# Designing a nanobody against a DUF2442 protein

The target is a DUF2442 domain-containing protein from Bacteroidota.

Target sequence: MENIKRIWLTDEAVCIETKDGKTGKEYFTDYPSLKNATPGQREKYITSPFGIHWPDLDEDLSFGGFFRPKPEPTEIVKTFRKLHELNISAFARRLGISQPLMAAYLNGSKSPGEKRKKEIEKELHRIGQELIEISF

Starting nanobody, numbered sequentially along the chain: EVQLVESGGGLVQAGGSLRLSCAASGFTFSEYAMTWYRQAPGKEREWVAAIDSGGGTEYADSVKGRFTISRDNSKNTVYLQMNSLKPEDTAVYYCNVNIVDEDYISTNYWGQGTQVTVSS

Predicted structure:
């Protein structure tokens, strides 16, 4: 049972510190509800002995989960962690895949094949080109 | 009981430097992570940097390489050294500590803030 003394949010993760000084983090990209949330929505959590809860986002993180071993993130995951403005559901729609499948790629439960990786990259480039072409 | 008092803000030209301080009391400072946030008018509060009880640091991408967070546990003080300041760094800077009590209630404590204004 983890004795938690502090919680804080970065631009990529929710972080906790235990009373014995151990630190853990959970990245927003692993949880589409948190990734798609605004900073203000992410701040509206409550706590229990069990974990951290966001009632407005229907998301719960157990304290134990912060310390489970996690696989090394892929380059796609690292990229999405930095794209703070990118909505996962909207990106899945642009790709023509379900939001649950996109979420599975980002939390590591499924790996995209080479064709899918190139489709993701191409779509990110297309978004970039659309942004470049904006004129007022 | 928990009190955080920021100081060190001011007006500075772009490219300049400032050092912010946050004096803390009412809790065992050395056992808690400390965080700096900032808020520009009309914008949401933004995380800037954190330092944990063991001295490990993290920074927002927008300030990495320019800002340094540090702590002096003998003075119950956390610092933010801000170098290469840009007009977009203009904001009120807040010191923060989060404390989870024995009933698992998480409370954020904030200072009143210190204004940093960077002129071009």

All structures and outcomes here are computed predictions, not experimental measurements.

## Trial 1: A33Y and N96D

Once A33Y and N96D are in the sequence, predicted affinity is lower. Binder Ala33, in CDR1, packs against target Arg6 and Trp8 and hydrogen-bonds to Arg6 through its backbone, while framework-adjacent CDR3 residue Asn96 only grazes Arg6. The variant has no reliable pose. Tyrosine may crowd the space occupied by a methyl group, but the new charge could also be responsible. The starting sequence remains the working design.

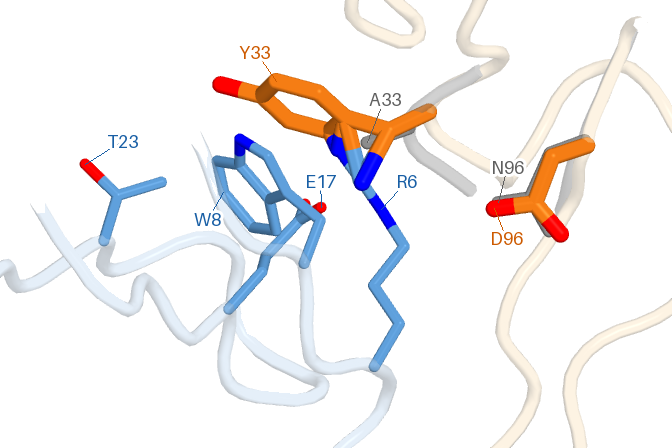
A33Y and N96D with target Arg6, Trp8, Glu17 and Thr23; old side chains are gray, new ones orange and target residues blue. In every panel, a dashed line is a polar contact in that particular model; the discussion ignores those that don't recur across predictions.

## Trial 2: V100Q

The modelled interface after V100Q is plausibly less stable. Binder Val100, in CDR3, lies against the target stretch from Ile4 to Ile7 and shares a backbone hydrogen bond with Lys5. With glutamine, no dependable pose emerges. A longer, polar side chain probably fits this surface less well than compact valine, which stays.

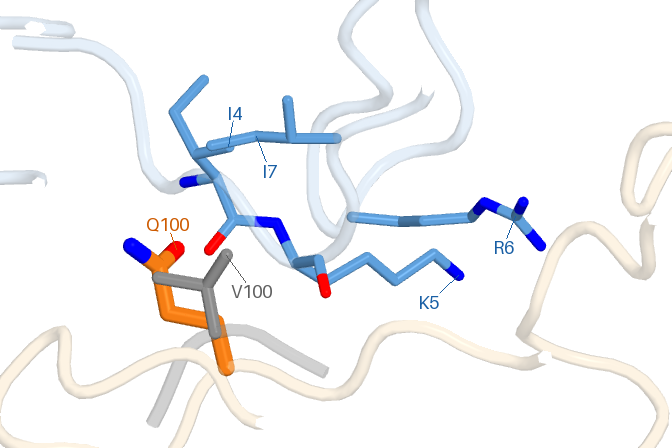
V100Q overlaid on the earlier pose, with target Ile4, Lys5, Arg6 and Ile7.

## Trial 3: N98V

Owing to N98V, the complex is predicted to weaken. Binder Asn98, in CDR3, packs against target Arg6 and Ile7, and its amide hydrogen-bonds to the Ile7 backbone. Valine cannot supply that bond, which may be why the variant's placement is uncertain. The working design keeps asparagine.

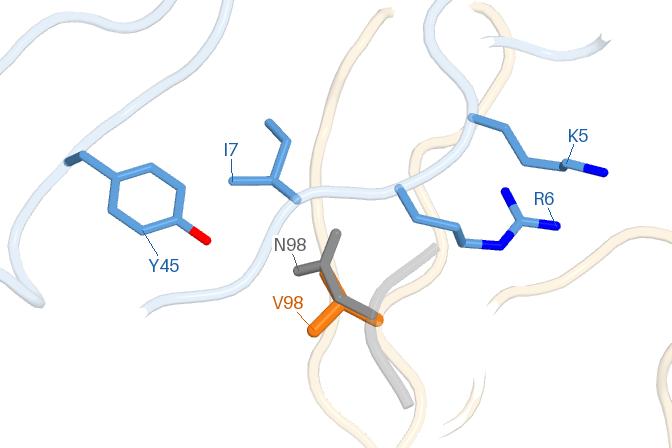
N98V with target Lys5, Arg6, Ile7 and Tyr45.

## Trial 4: V100I

Swap in V100I and the nanobody ends up a weaker predicted binder. Isoleucine keeps the hydrophobic, branched character that valine brings to target Ile4 through Ile7, adding just one methylene group. Even so, no trustworthy pose is found. Together with the glutamine result, this suggests little room for a longer side chain, and Val100 is retained.

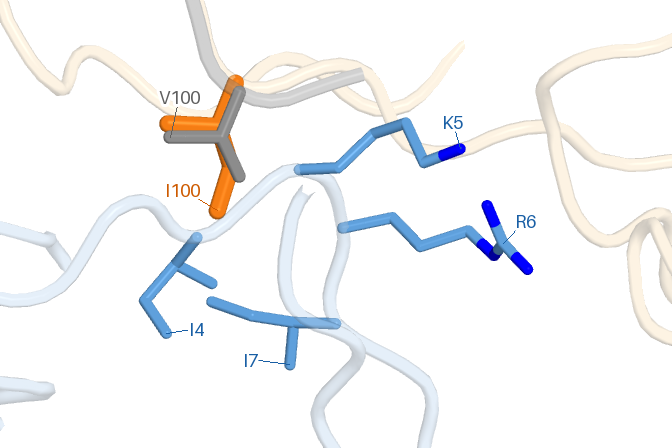
V100I with target Ile4, Lys5, Arg6 and Ile7.

## Trial 5: E102T

Modelling suggests that, upon E102T, the binder loses affinity for the target. Glu102, in CDR3, makes only glancing contact with target Lys19, and the threonine variant cannot be placed with confidence. So slight a contact does not explain the loss, although the negative charge might matter at a distance. The mutation is dropped.

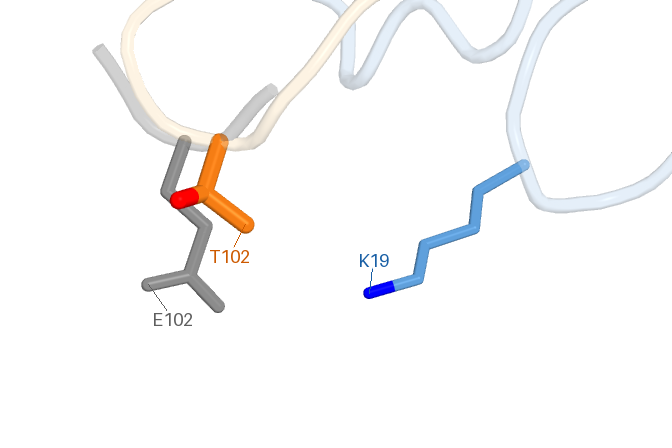
E102T with target Lys19.

## Trial 6: N98Y

With N98Y in the sequence, affinity is expected to be lower. Tyrosine replaces the amide that bonds to the backbone of target Ile7, and the pose becomes unreliable. Its hydroxyl can form hydrogen bonds, but sits at the far end of a bulky ring. Like valine, it probably cannot reproduce asparagine's short polar reach, so Asn98 stays.

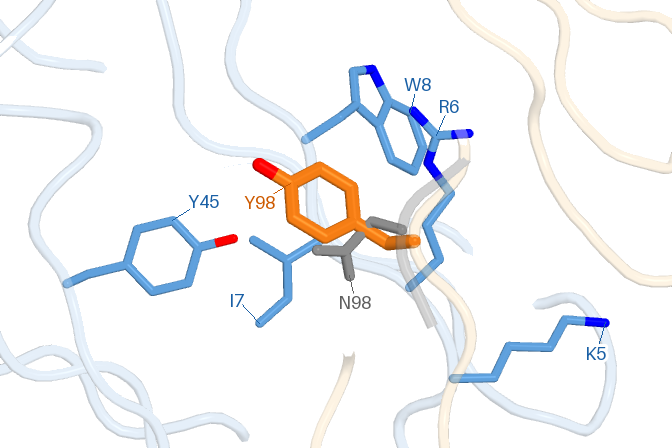
N98Y overlaid on the earlier pose, with target Lys5, Arg6, Ile7, Trp8 and Tyr45.

## Trial 7: M34D

After M34D, the computed interface is plausibly more stable. This CDR1 position barely meets target Arg6, whether it holds methionine or aspartate. The new contact lies elsewhere, a hydrogen bond from binder Ser53 to target Lys5. Aspartate may shift the neighbouring loops or complement the positive charge of Lys5 and Arg6, though it forms no salt bridge. M34D enters the working design.

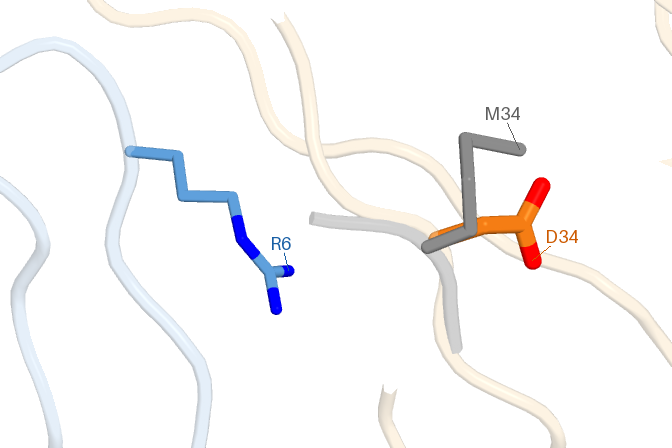
M34D with target Arg6.

## Trial 8: Y104N

The predicted complex weakens as a result of Y104N. In the working design, CDR3 residue Tyr104 rests against target Ile4, Ser48, Pro49 and Phe63. Its hydroxyl bonds to the backbone of target Glu2, and its own backbone bonds to Thr47. The asparagine variant has no dependable pose, probably because a small amide cannot cover this largely nonpolar patch. Tyrosine is kept.

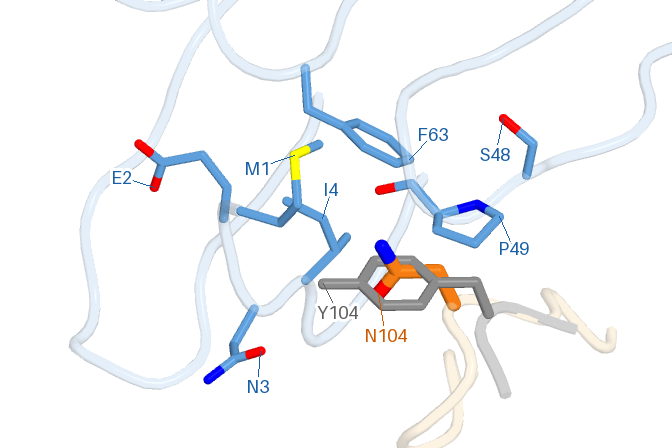
Y104N with target Met1 through Ile4, Ser48, Pro49 and Phe63.

## Trial 9: V100I and N108D

Swap in V100I and N108D, and the model gives a weaker binder. Here Ile100 preserves valine's packing and its backbone bond to target Lys5, so isoleucine can be accommodated, though with no evident benefit. CDR3 position 108 only brushes target Tyr45 before and after.

Binder Ser106 loses its hydrogen bond to Tyr45, while binder Ala33 gains a backbone bond to target Arg6 and binder Asp52 packs against target Thr23. The lost bond may matter, but the two mutations cannot be separated here. Neither is kept.

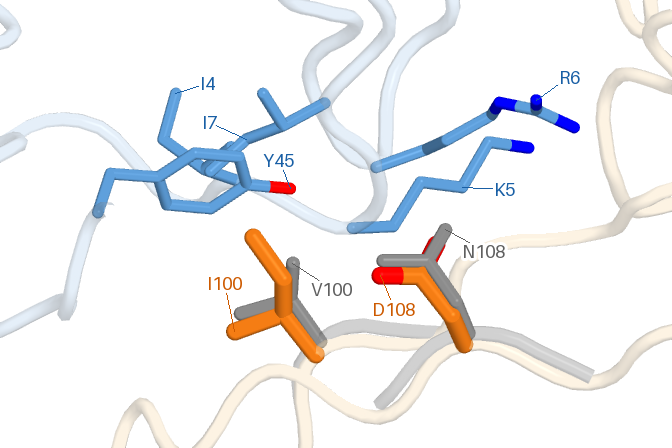
V100I and N108D with target Ile4 through Ile7 and Tyr45.

## Trial 10: I105E

Modelling suggests that, upon I105E, the binder loses much of its affinity. Ile105 scarcely touches target Thr47, so direct contacts do not account for the large drop or the uncertain pose. Its CDR3 neighbours Tyr104 and Ser106 both bond to Thr47 through their backbones, and a charged residue between them might disturb that segment. The working design is unchanged.

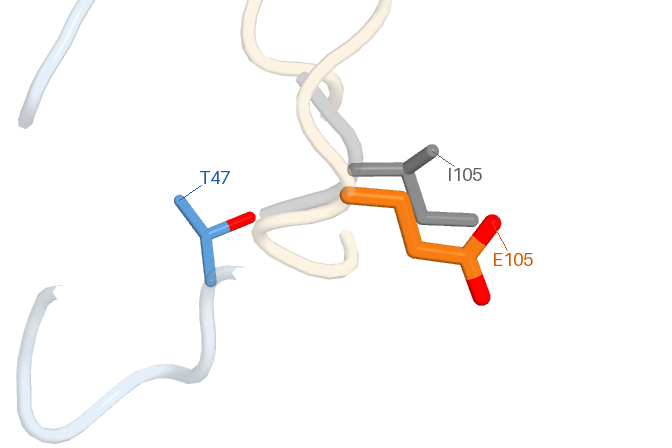
I105E with target Thr47.

## Trial 11: G54N

Once G54N is in the sequence, predicted affinity is higher. Gly54, in CDR2, has no consistent contact with the target, whereas asparagine hydrogen-bonds to the backbone of target Gly21. The amide appears to give the loop an extra attachment at little cost in bulk. G54N joins M34D in the working design.

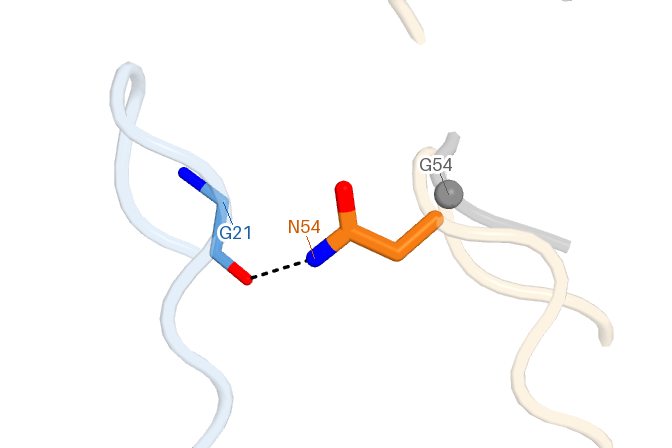
G54N with target Gly21.

## Trial 12: A33G and I51M

The modelled interface after A33G and I51M is plausibly more stable. Binder position 33 goes from packing against target Arg6 to hardly touching it, and CDR2 position 51 keeps its backbone bond to Arg6. Binder Tyr32 and Asp34 both gain backbone bonds to that arginine, while binder Tyr104 loses contact with target Ile4.

Glycine may let the CDR1 backbone settle around Arg6, but methionine could contribute too, and neither is tested alone. Both are carried forward.

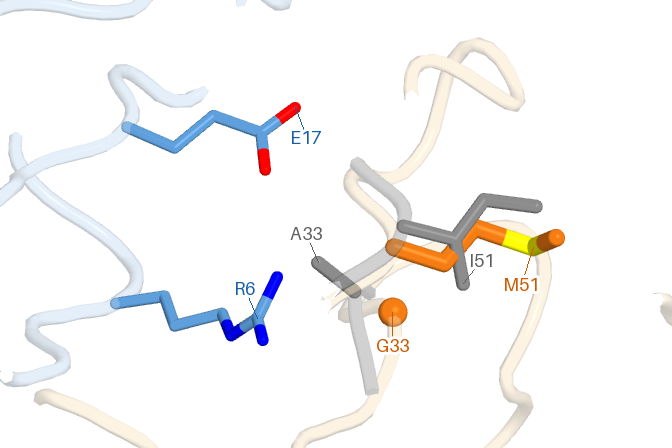
A33G and I51M with target Arg6 and Glu17.

## Trial 13: E58D and E102D

With E58D and E102D, the predicted complex holds about as well as before. Asp58, in CDR2, preserves glutamate's salt bridge to target Lys25. Asp102 forms a salt bridge to target Lys19 where Glu102 has no persistent contact, and binder Tyr104 again meets target Ile4. These additions bring no clear gain, perhaps because surface charges are already well solvated. Neither mutation is adopted.

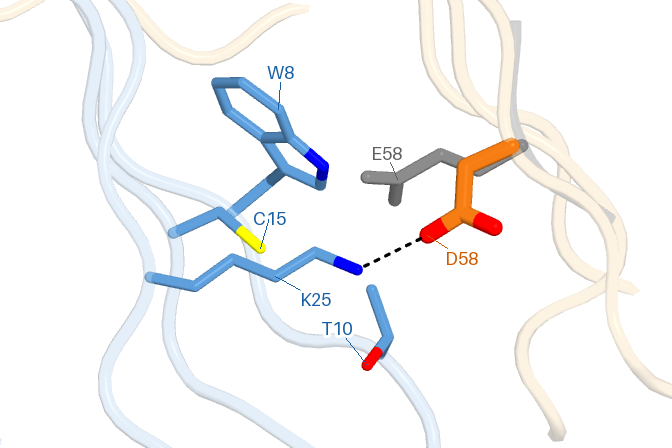
E58D with target Trp8, Thr10, Cys15 and Lys25.

## Trial 14: D52T

Swap in D52T and the nanobody is predicted to bind much like the working design. Asp52, in CDR2, packs against target Thr23 but lies near the like charge of target Glu17. Threonine removes that pairing, keeps the Thr23 contact and adds packing against target Trp8. The contacts look better yet the outcome is level, suggesting that the repulsion costs little. Asp52 remains.

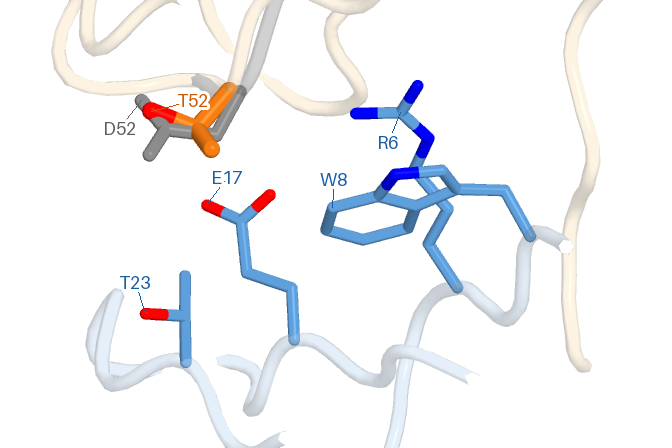
D52T with target Arg6, Trp8, Glu17 and Thr23.

## Trial 15: G33R and S106G

Modelling suggests that, upon G33R and S106G, the binder suffers a large loss of affinity. Arginine puts bulk and positive charge beside target Arg6, where glycine takes almost no room. Removing the hydroxyl of binder Ser106 rules out its bond to target Tyr45 and may loosen the backbone that bonds to Thr47. No reliable pose emerges, and either mutation could be the cause. Both are discarded.

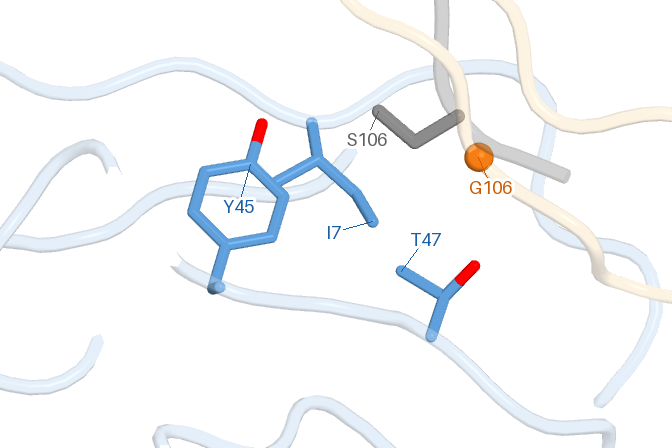
S106G with target Ile7, Tyr45 and Thr47.

## Trial 16: Y32W and N54D

Once Y32W and N54D are in place, computed affinity is lower. In CDR1, Trp32 keeps tyrosine's packing against target Lys5 and its backbone bond to Arg6. Asp54 loses the bond to target Gly21 and only skims Gly21 and Glu17. Elsewhere, binder Asp34 loses its bond to Arg6 and Asp52 leaves Thr23, while binder Asn98 and Tyr104 gain packing against Arg6 and Ile4, respectively.

Aspartate lacks asparagine's hydrogen-bond donor and may be repelled by Glu17, but tryptophan could share the blame. The working design keeps Tyr32 and Asn54.

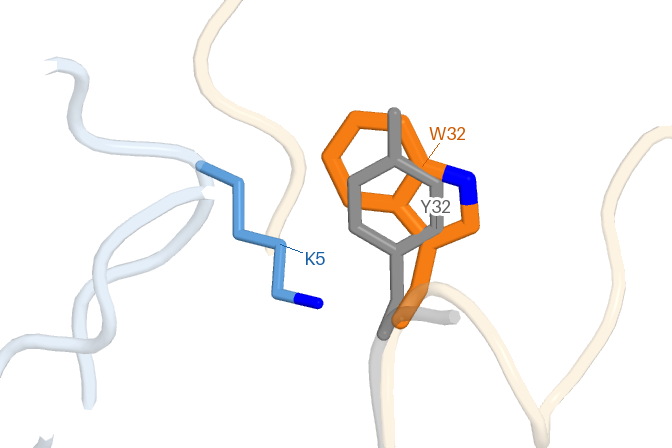
Y32W with target Lys5.

## Trial 17: E58D

The predicted interface after E58D alone is plausibly as stable as before. The shorter side chain still forms the salt bridge to target Lys25, so either acid appears to serve. Glu58 is retained.

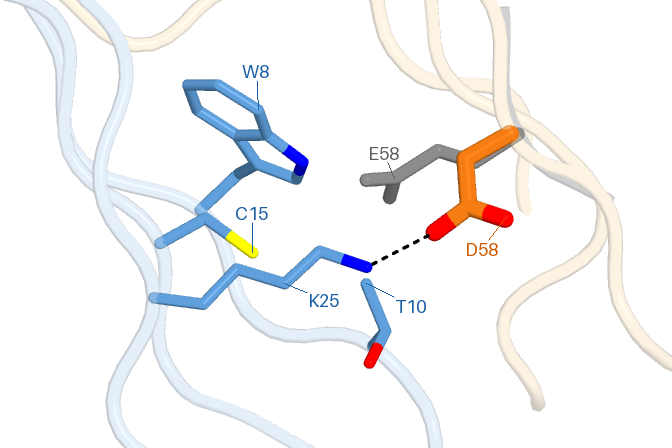
E58D with target Trp8, Thr10, Cys15 and Lys25.

## The resulting design

The best design comes from trial 12 and carries A33G, M34D, I51M and G54N. It is predicted to bind far better than the starting nanobody, with moderate confidence in the modelled interface.

Final sequence: EVQLVESGGGLVQAGGSLRLSCAASGFTFSEYGDTWYRQAPGKEREWVAAMDSNGGTEYADSVKGRFTISRDNSKNTVYLQMNSLKPEDTAVYYCNVNIVDEDYISTNYWGQGTQVTVSS

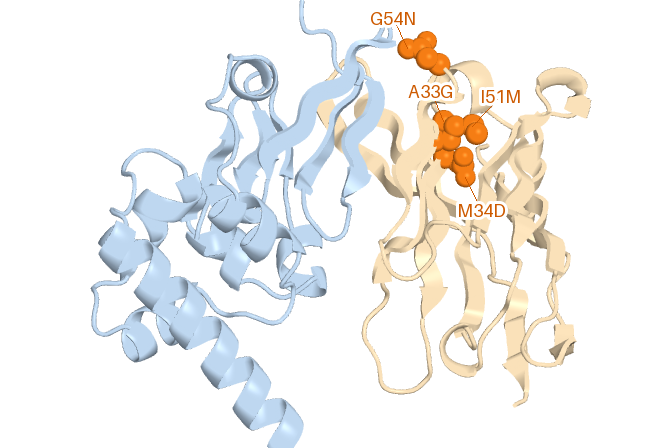
The final complex, with the target pale blue, the binder pale orange and side chains that differ from the start as orange spheres.

## What the target wants from a binder

The predictions favor a close fit along the target strand from Lys5 to Trp8. Binder positions 32, 34 and 51 bond to Arg6 through their backbones, with a small residue at 33 and aspartate at 34. Compact valine suits position 100, and asparagine at 98 reaches the Ile7 backbone.

Beyond that strand, they favor the binder's Tyr104 ring against target Pro49 and Phe63, the Ser106 hydroxyl toward Tyr45, the Asn54 amide toward Gly21, and either acid at 58 opposite Lys25. Framework contacts, including binder Trp47 against target Thr10 and binder Arg45 with target Glu43, persist but remain untested.

The predictions argue against lengthening residue 100, replacing the amide at 98 or the ring at 104, and placing glutamate at 105 or threonine at 102. Bulk at 33, glycine at 106 and aspartate at 54 are also suspect, though each is seen only alongside another mutation.